Researcher: The target is a DUF2750 domain-containing protein from Photobacterium: MTKLTADIQANKDLFVTDTQETRIVWGLCNEEGDWLSVESSEFEESEVMPFWSTEADAKVQCEEEWAEFTPTEVPLDVFLEDWMITLSEDEVLVGLNWNSSLEGTETEATNVAKLYL

The starting binder is an antibody Fv, numbered sequentially along each chain: VH: EVQLLESGGGLVQPGGSLRLSCAASGFSINTLRMSWVRQAPGKGLEWVSSIRRVGDRTYYADSVKGRFTISRDNSKNTLYLQMNSLRAEDTAVYYCARRRLPPPDNSYGLDVWGQGTTVTVSS VL: QAVLTQPASLSASPGASASLTCTLRSGINVGLYHIYWYQQKPGSPPQYLLRYTSVSIKQQGSGVPSRFSGSKDASANAGILLISGLQSEDEADYYCMIIHGHRLVFGGGTKLTVL

Backbone model:
């Protein structure tokens, strides 16, 4: 059951609310242990790693060229305290709750923790 | 098995040019962030340049910007540093080093370093 | 003002502990960074020791003995490398590093002498 819509800001806000309740973030990981990242549609030569606030919304994306990936949980504390620093160091942008048309927030990893203040 | 090997160091006059190579074995550099770090005689470590995996985006220390160019050839699994307009203060041992992306492999730091190649800039 | 400041030298006895500090410049909050530590012996390249972020978020380099550990002192705005049970082979230069503004920033290094 997906909650995501064309309202990108609402989807971003939902990411925060859902993960505060569940304490779980969902990314896409394959059997080799590689996490899905893609080239940014907004920023030339930038890499984005997308995440979802529910397993169901992440699962929607696991078709066609992304069929090799499986929704994979990351604890919220590890996401915020480790991943956001690490992705910032590597200049990897963070995608938050992209809808089924792959539209959504792309933001600097250093700005993600601020969403939870 | 996992190794980085620098080459191309030597003695060069001020204003000269030199190209360093860093050959990787036991792993592919294609998807990794690669860096050059130097150490002047008796001094500490100084970051010189990095190249990131996507888009080959490059970063340089202010001291070398405009004079040095980092690049890579993924088909040869080799990182390069082209050094132009060399100065005496560029005299150092030059190391290449790799950085891996975060989990699941849990290798975040500059975890593999080469043995270094010595550049001496002297009249 | 240097981004990272380390004391130039430190001496300690075999079997004792050494606490090496890495102080971040005012305005750069230690709590927001992974602190990376490297050991370098004469004539050798640096070797990765560990990364420290928090009590629960830390990583030991491959083959690095558990007597090497990291911590942070928020009131001093510093990362700390603790080496317990000092051995003569621990005599080396120690560097901290952060990634700040997309730059790899090293401290000046601390020469540890084991007497």
């Amino acid at each position: 059951m997906t909650k995501l819509t064309a309202d990108i800001q609402a989807n971003k806000d939902l990411f925060v609310t859902d993960t505060q309740e569940t304490r779980i973030v969902w990314g896409l990981c394959n059997e080799e242990g590689d996490w899905l990242s893609v080239e940014s549609s907004e920023f030339e030569e930038s890499e984005v790693m997308p995440f979802w606030s529910t397993e169901a919304d992440a699962k929607v994306q696991c078709e066609e060229e992304w069929a090799e990936f499986t929704p994979t949980e990351v604890p919220l504390d590890v996401f915020l305290e480790d991943w956001m620093i690490t992705l910032s160091e590597d200049e990897v942008l963070v995608g938050l709750n992209w809808n089924s048309s792959l539209e959504g927030t792309e933001t600097e990893a250093t700005n993600v923790a601020k969403l939870y203040l | 098995e996992v190794q980085l090997l620098e080459s191309g160091g030597g003695l060069v006059q001020p204003g000269g040019s030199l190209r360093l190579s860093c050959a990787a074995s036991g792993f592919s550099i294609n998807t990794l962030r690669m860096s050059w770090v130097r150490q002047a005689p008796g001094k500490g470590l100084e970051w010189v340049s990095s190249i990131r995996r996507v888009g080959d985006r490059t970063y340089y220390a202010d001291s070398v910007k405009g004079r040095f160019t980092i690049s890579r050839d993924n088909s040869k699994n080799t990182l390069y540093l082209q050094m132009n307009s060399l100065r005496a203060e560029d005299t150092a041992v030059y190391y290449c080093a790799r950085r891996r992306l975060p989990p699941p492999d849990n290798s975040y730091g500059l975890d593999v370093w080469g043995q270094g190649t010595t550049v001496t800039v002297s009249s | 003002q240097a981004v990272l400041t380390q004391p130039a030298s430190l001496s300690a006895s075999p079997g004792a502990s050494a606490s090496l500090t890495c102080t971040l410049r005012s305005g750069i909050n230690v709590g927001l960074y992974h602190i990376y530590w490297y050991q370098q012996k004469p004539g050798s390249p640096p070797q990765y020791l560990l990364r420290y972020t928090s009590v629960s978020i830390k990583q030991q380099g491959s083959g690095v003995p558990s007597r090497f550990s990291g911590s942070k002192d928020a009131s001093a705005n510093a990362g700390i490398l603790l080496i317990s049970g000092l051995q003569s082979e621990d005599e080396a230069d120690y560097y901290c590093m952060i990634i700040h503004g997309h730059r790899l920033v090293f401290g000046g290094g601390t020469k540890l002498t084991v007497l």

How does it sit?

Modeller: The structures and changes in binding described here are all computed, not measured. The binder covers an acidic surface. Heavy-chain R53 forms a salt bridge with target E47, heavy-chain R99 with target E89 and D90, and light-chain R51 with target D82. Light-chain H34 lies against the target helix at D82, I85 and E89.

Researcher: The first design changes R to I at heavy-chain position 99 and I to L at light-chain position 99. The arginine pairs with target E89 and D90, and the original isoleucine rests against E89. Would this outperform the start?

Modeller: No, it is predicted to bind far worse, so the start stays. No reliable pose emerges. Removing a positive charge beside those carboxylates is the likely cause, though the substitutions are not separated.

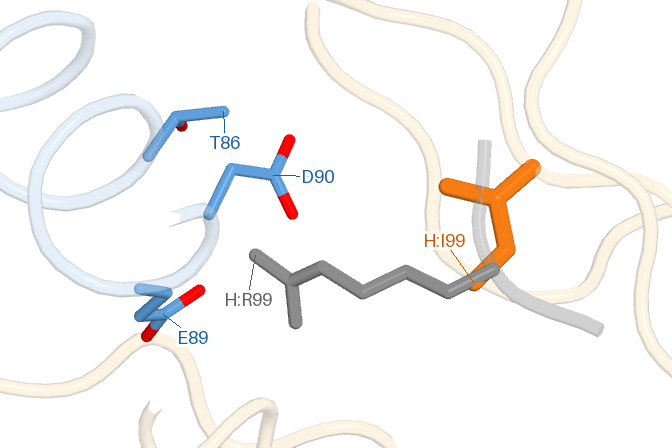
R to I at heavy-chain position 99, with the old side chain gray, the new one orange, and target T86, E89 and D90 blue. Each close-up shows one of several predicted models, with close polar atoms joined by dashes; the text goes by what most predictions agree on, which may be fewer bonds.

Researcher: Next come P to T at heavy-chain position 104 and H to G at light-chain position 102. The proline touches target W35, and the histidine hydrogen-bonds to target E91. Is the binder likely to be stickier?

Modeller: Yes, it is predicted to be, and both substitutions carry forward. The threonine has no steady contact, while the glycine's backbone hydrogen-bonds to that of target E89. Glycine may let the loop approach more closely, but either substitution could be responsible.

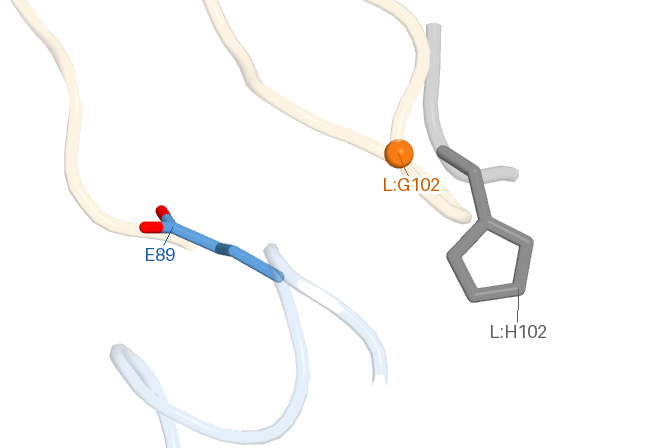
H to G at light-chain position 102, with target E89.

Researcher: How does G to R at heavy-chain position 55 affect the favourability of binding? The glycine has no stable contact.

Modeller: Computed favourability goes up, making this the best design so far. The arginine lies against target V38 and E39, and heavy-chain R53 gains a salt bridge to target D34. A long, positive side chain probably suits this acidic loop.

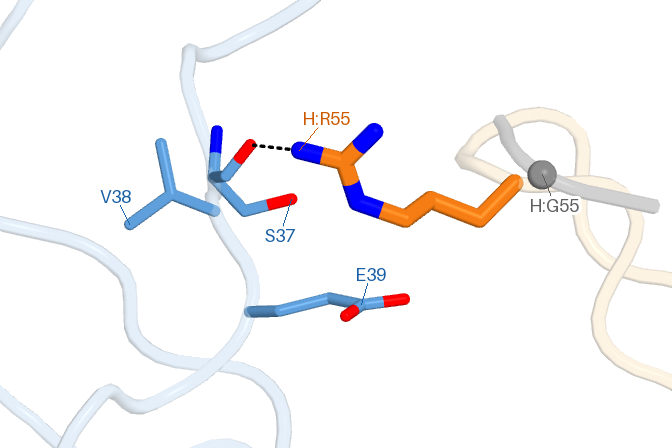
G to R at heavy-chain position 55, with target S37, V38 and E39.

Researcher: How would you classify R to N at heavy-chain position 52? That arginine now pairs with target E47 and D90.

Modeller: Neutral for predicted affinity, so arginine stays. Asparagine makes no lasting contact, but hydrogen bonds from heavy-chain R53 to target S37 and heavy-chain Y59 to target E91 may compensate.

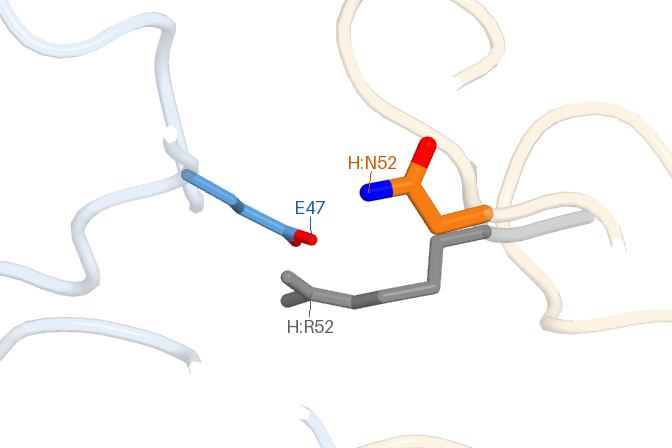
R to N at heavy-chain position 52, with target E47.

Researcher: Take R to K at that same position, with G to E at light-chain position 101, where glycine grazes target E89 and E91. True or false: this beats the best design so far.

Modeller: False, it is predicted to underperform, and neither substitution is kept. Lysine retains the salt bridge to target E47 but not D90, glutamate finds no steady partner, and light-chain G102 loses its backbone bond to target E89. Charge repulsion may contribute, but the blame cannot be assigned.

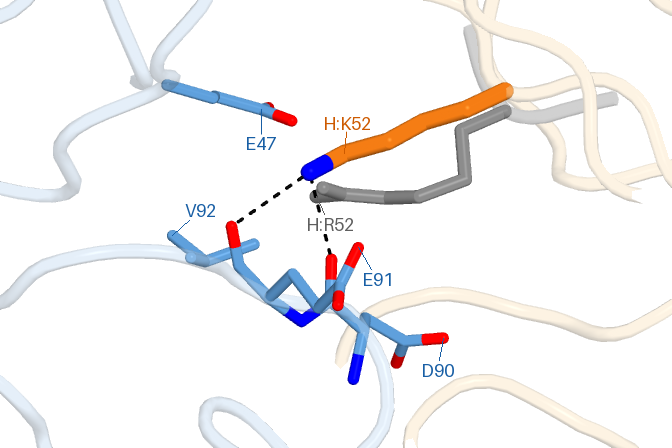
R to K at heavy-chain position 52, with target E47, D90, E91 and V92.

Researcher: Is P to L at heavy-chain position 102 likely to tighten binding? The proline only brushes target W35.

Modeller: Yes, modelled binding is tighter, and this becomes the best design so far. Leucine nestles against target W35, M49, W83 and T86, and its backbone hydrogen-bonds to W35. It probably helps by covering this largely hydrophobic patch and by supplying the backbone NH that proline lacks.

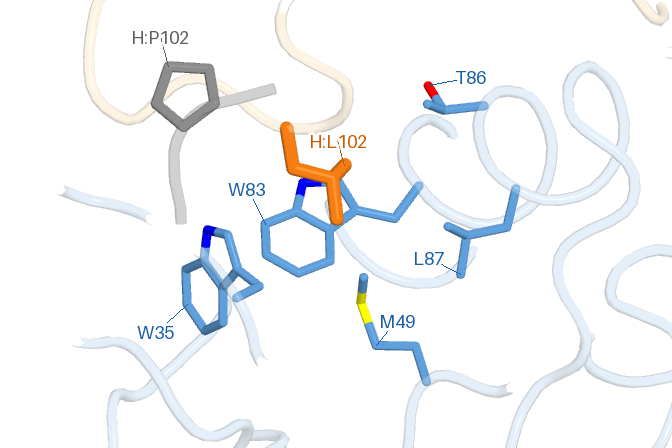
P to L at heavy-chain position 102, with target W35, M49, W83, T86 and L87.

Researcher: What does R to K at heavy-chain position 52 do to favourability by itself? Here the arginine pairs with target E47 and bonds to the backbone of target D90.

Modeller: It is essentially unaffected in the prediction, so arginine remains. Lysine preserves those contacts, though the earlier tie with asparagine suggests the position is simply tolerant.

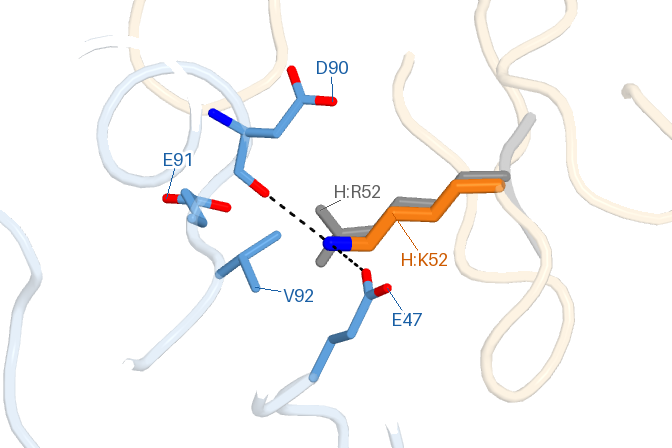
R to K at heavy-chain position 52, with target E47, D90, E91 and V92.

Researcher: Classify Y to R at heavy-chain position 108, where tyrosine scarcely reaches target D82.

Modeller: It is predicted to reduce affinity and is dropped. Arginine gains a salt bridge to target D82 and a hydrogen bond to target T86, while light-chain H34 loses its backbone bond to target E89. These contacts do not readily explain the decline.

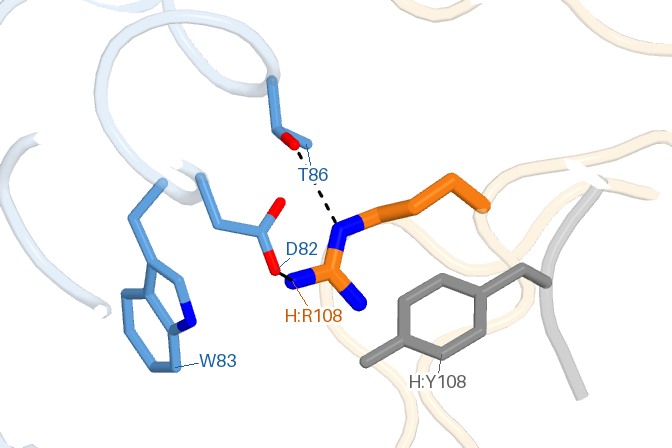
Y to R at heavy-chain position 108, with target D82, W83 and T86.

Researcher: Would G to E at light-chain position 101, alone, outperform the best design so far? The glycine still skims target E89 and E91.

Modeller: No, the two are expected to tie, and glycine stays. Glutamate is just as peripheral. Each half of the earlier unfavourable pair is therefore tolerated alone, although heavy-chain L102 is now present and may matter.

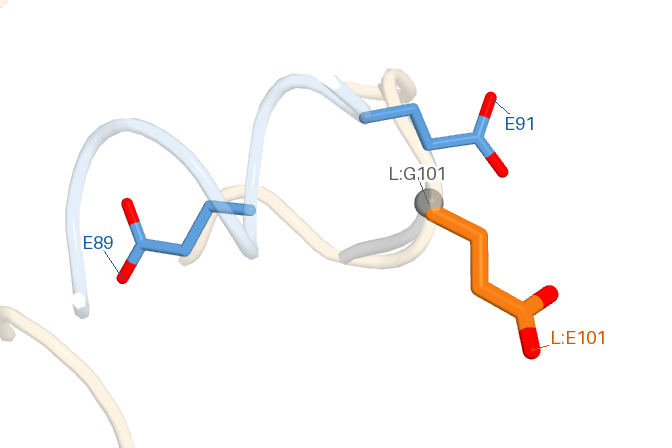
G to E at light-chain position 101, with target E89 and E91.

Researcher: Does L to W at light-chain position 32 make the binder stickier? The leucine lightly touches target I85.

Modeller: No, predicted binding is about unchanged, so leucine is retained. Tryptophan also only grazes I85, so its extra bulk probably goes unused.

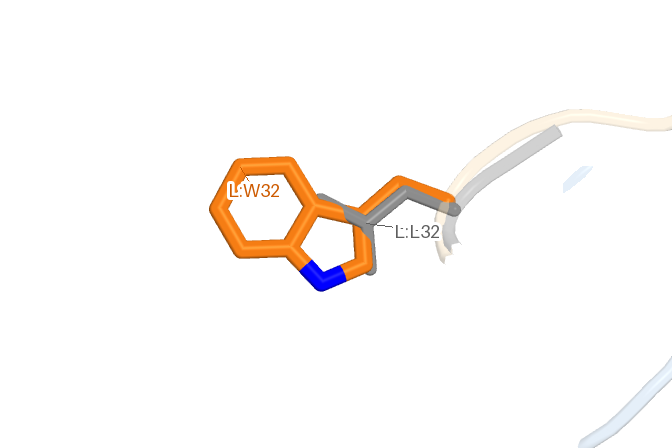
L to W at light-chain position 32, with no target residue near enough to draw.

Researcher: How does favourability respond to R to K at heavy-chain position 33? The arginine bridges target E47 and D90.

Modeller: Computed favourability holds about level, and arginine stays. Lysine pairs only with D90, but new packing of heavy-chain P103 against target D82, W83 and T86 may offset the loss.

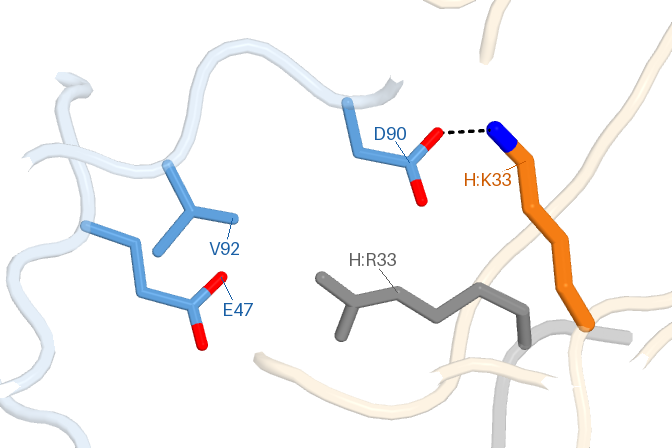
R to K at heavy-chain position 33, with target E47, D90 and V92.

Researcher: Is G to S at light-chain position 102 affinity-enhancing, affinity-reducing or neutral? The glycine bonds to target E89, backbone to backbone.

Modeller: Neutral as modelled, so glycine remains. Serine keeps that bond and adds hydrogen bonds to target E91 and the backbone of target D90. Heavy-chain R57 loses its salt bridge to E91, perhaps cancelling the gain.

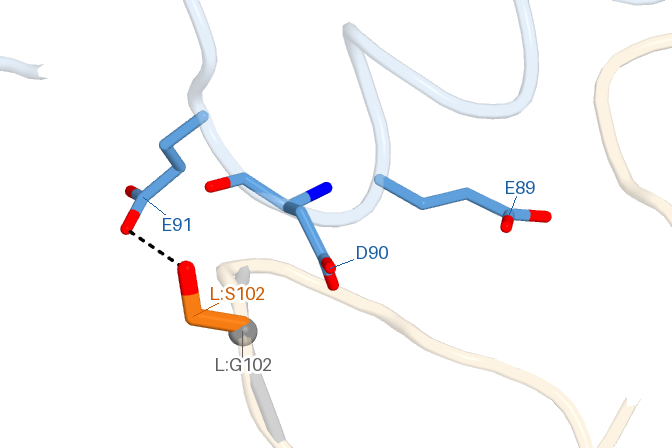
G to S at light-chain position 102, with target E89, D90 and E91.

Researcher: Consider L to I at heavy-chain position 101, where leucine sits against target T86, L87 and D90. True or false: it outperforms the best design so far.

Modeller: False, predicted binding is weaker, and leucine stays. Isoleucine hardly reaches those residues. Branching closer to the backbone probably spoils the fit, despite similar hydrophobicity.

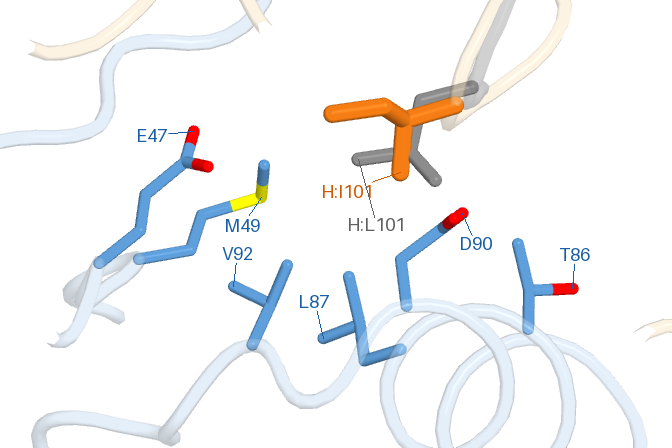
L to I at heavy-chain position 101, with target residues including T86, L87 and D90.

Researcher: Is S to M at light-chain position 56 likely to make it stickier? The serine makes glancing contact with target E81.

Modeller: No, binding is expected to be much the same, so serine is kept. Methionine settles on nothing, plausibly because this acidic edge offers little hydrophobic surface.

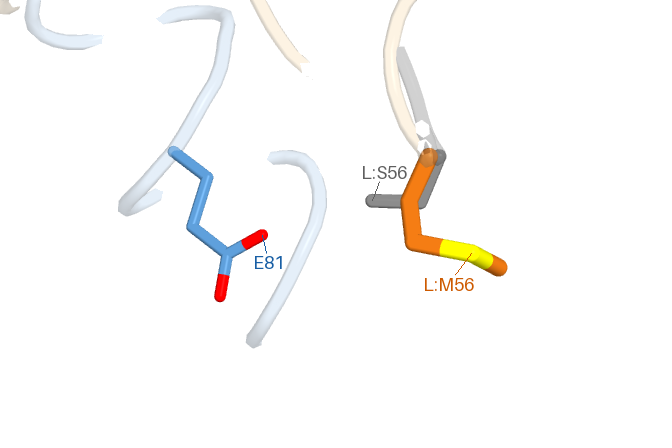
S to M at light-chain position 56, with target E81.

Researcher: Which design is best overall?

Modeller: The one combining G to R at heavy-chain position 55, P to L at heavy-chain position 102, P to T at heavy-chain position 104 and H to G at light-chain position 102. It is predicted to bind far better than the start, with a confidently modelled interface: VH: EVQLLESGGGLVQPGGSLRLSCAASGFSINTLRMSWVRQAPGKGLEWVSSIRRVRDRTYYADSVKGRFTISRDNSKNTLYLQMNSLRAEDTAVYYCARRRLLPTDNSYGLDVWGQGTTVTVSS VL: QAVLTQPASLSASPGASASLTCTLRSGINVGLYHIYWYQQKPGSPPQYLLRYTSVSIKQQGSGVPSRFSGSKDASANAGILLISGLQSEDEADYYCMIIHGGRLVFGGGTKLTVL

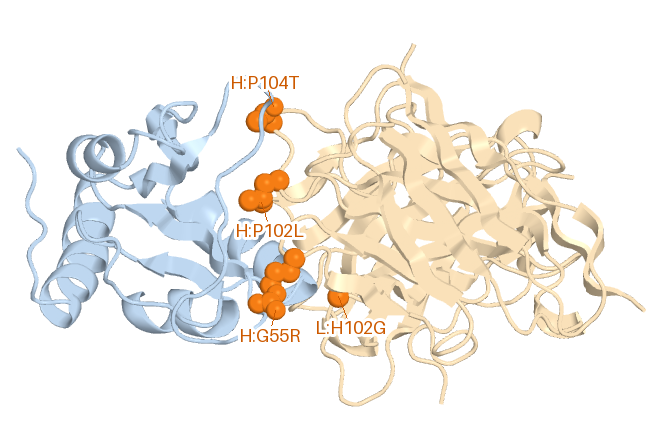
The whole final complex, with the target pale blue, the binder pale orange and side chains that differ from the start as orange spheres.

Researcher: What does this target want from a binder?

Modeller: The predictions favour positive charges around a closely fitted hydrophobic centre. Leucines at heavy-chain positions 101 and 102 cover target W35, M49, W83, T86 and L87. Around them, heavy-chain R55 pairs with target E39, heavy-chain R99 with target D90, and light-chain R51 with target D82. Heavy-chain R33 and R52 meet target E47, though both accept lysine and the latter also asparagine. Light-chain H34 lies along the target helix, and a small residue at light-chain position 102, glycine or serine, allows a backbone bond to target E89.

The predictions disfavour isoleucine at heavy-chain position 101 and arginine at heavy-chain position 108, so an added salt bridge is no guarantee even on this acidic target. They also caution against replacing heavy-chain R99 with a hydrophobic residue, or combining heavy-chain K52 with light-chain E101, though both warnings rest on paired substitutions.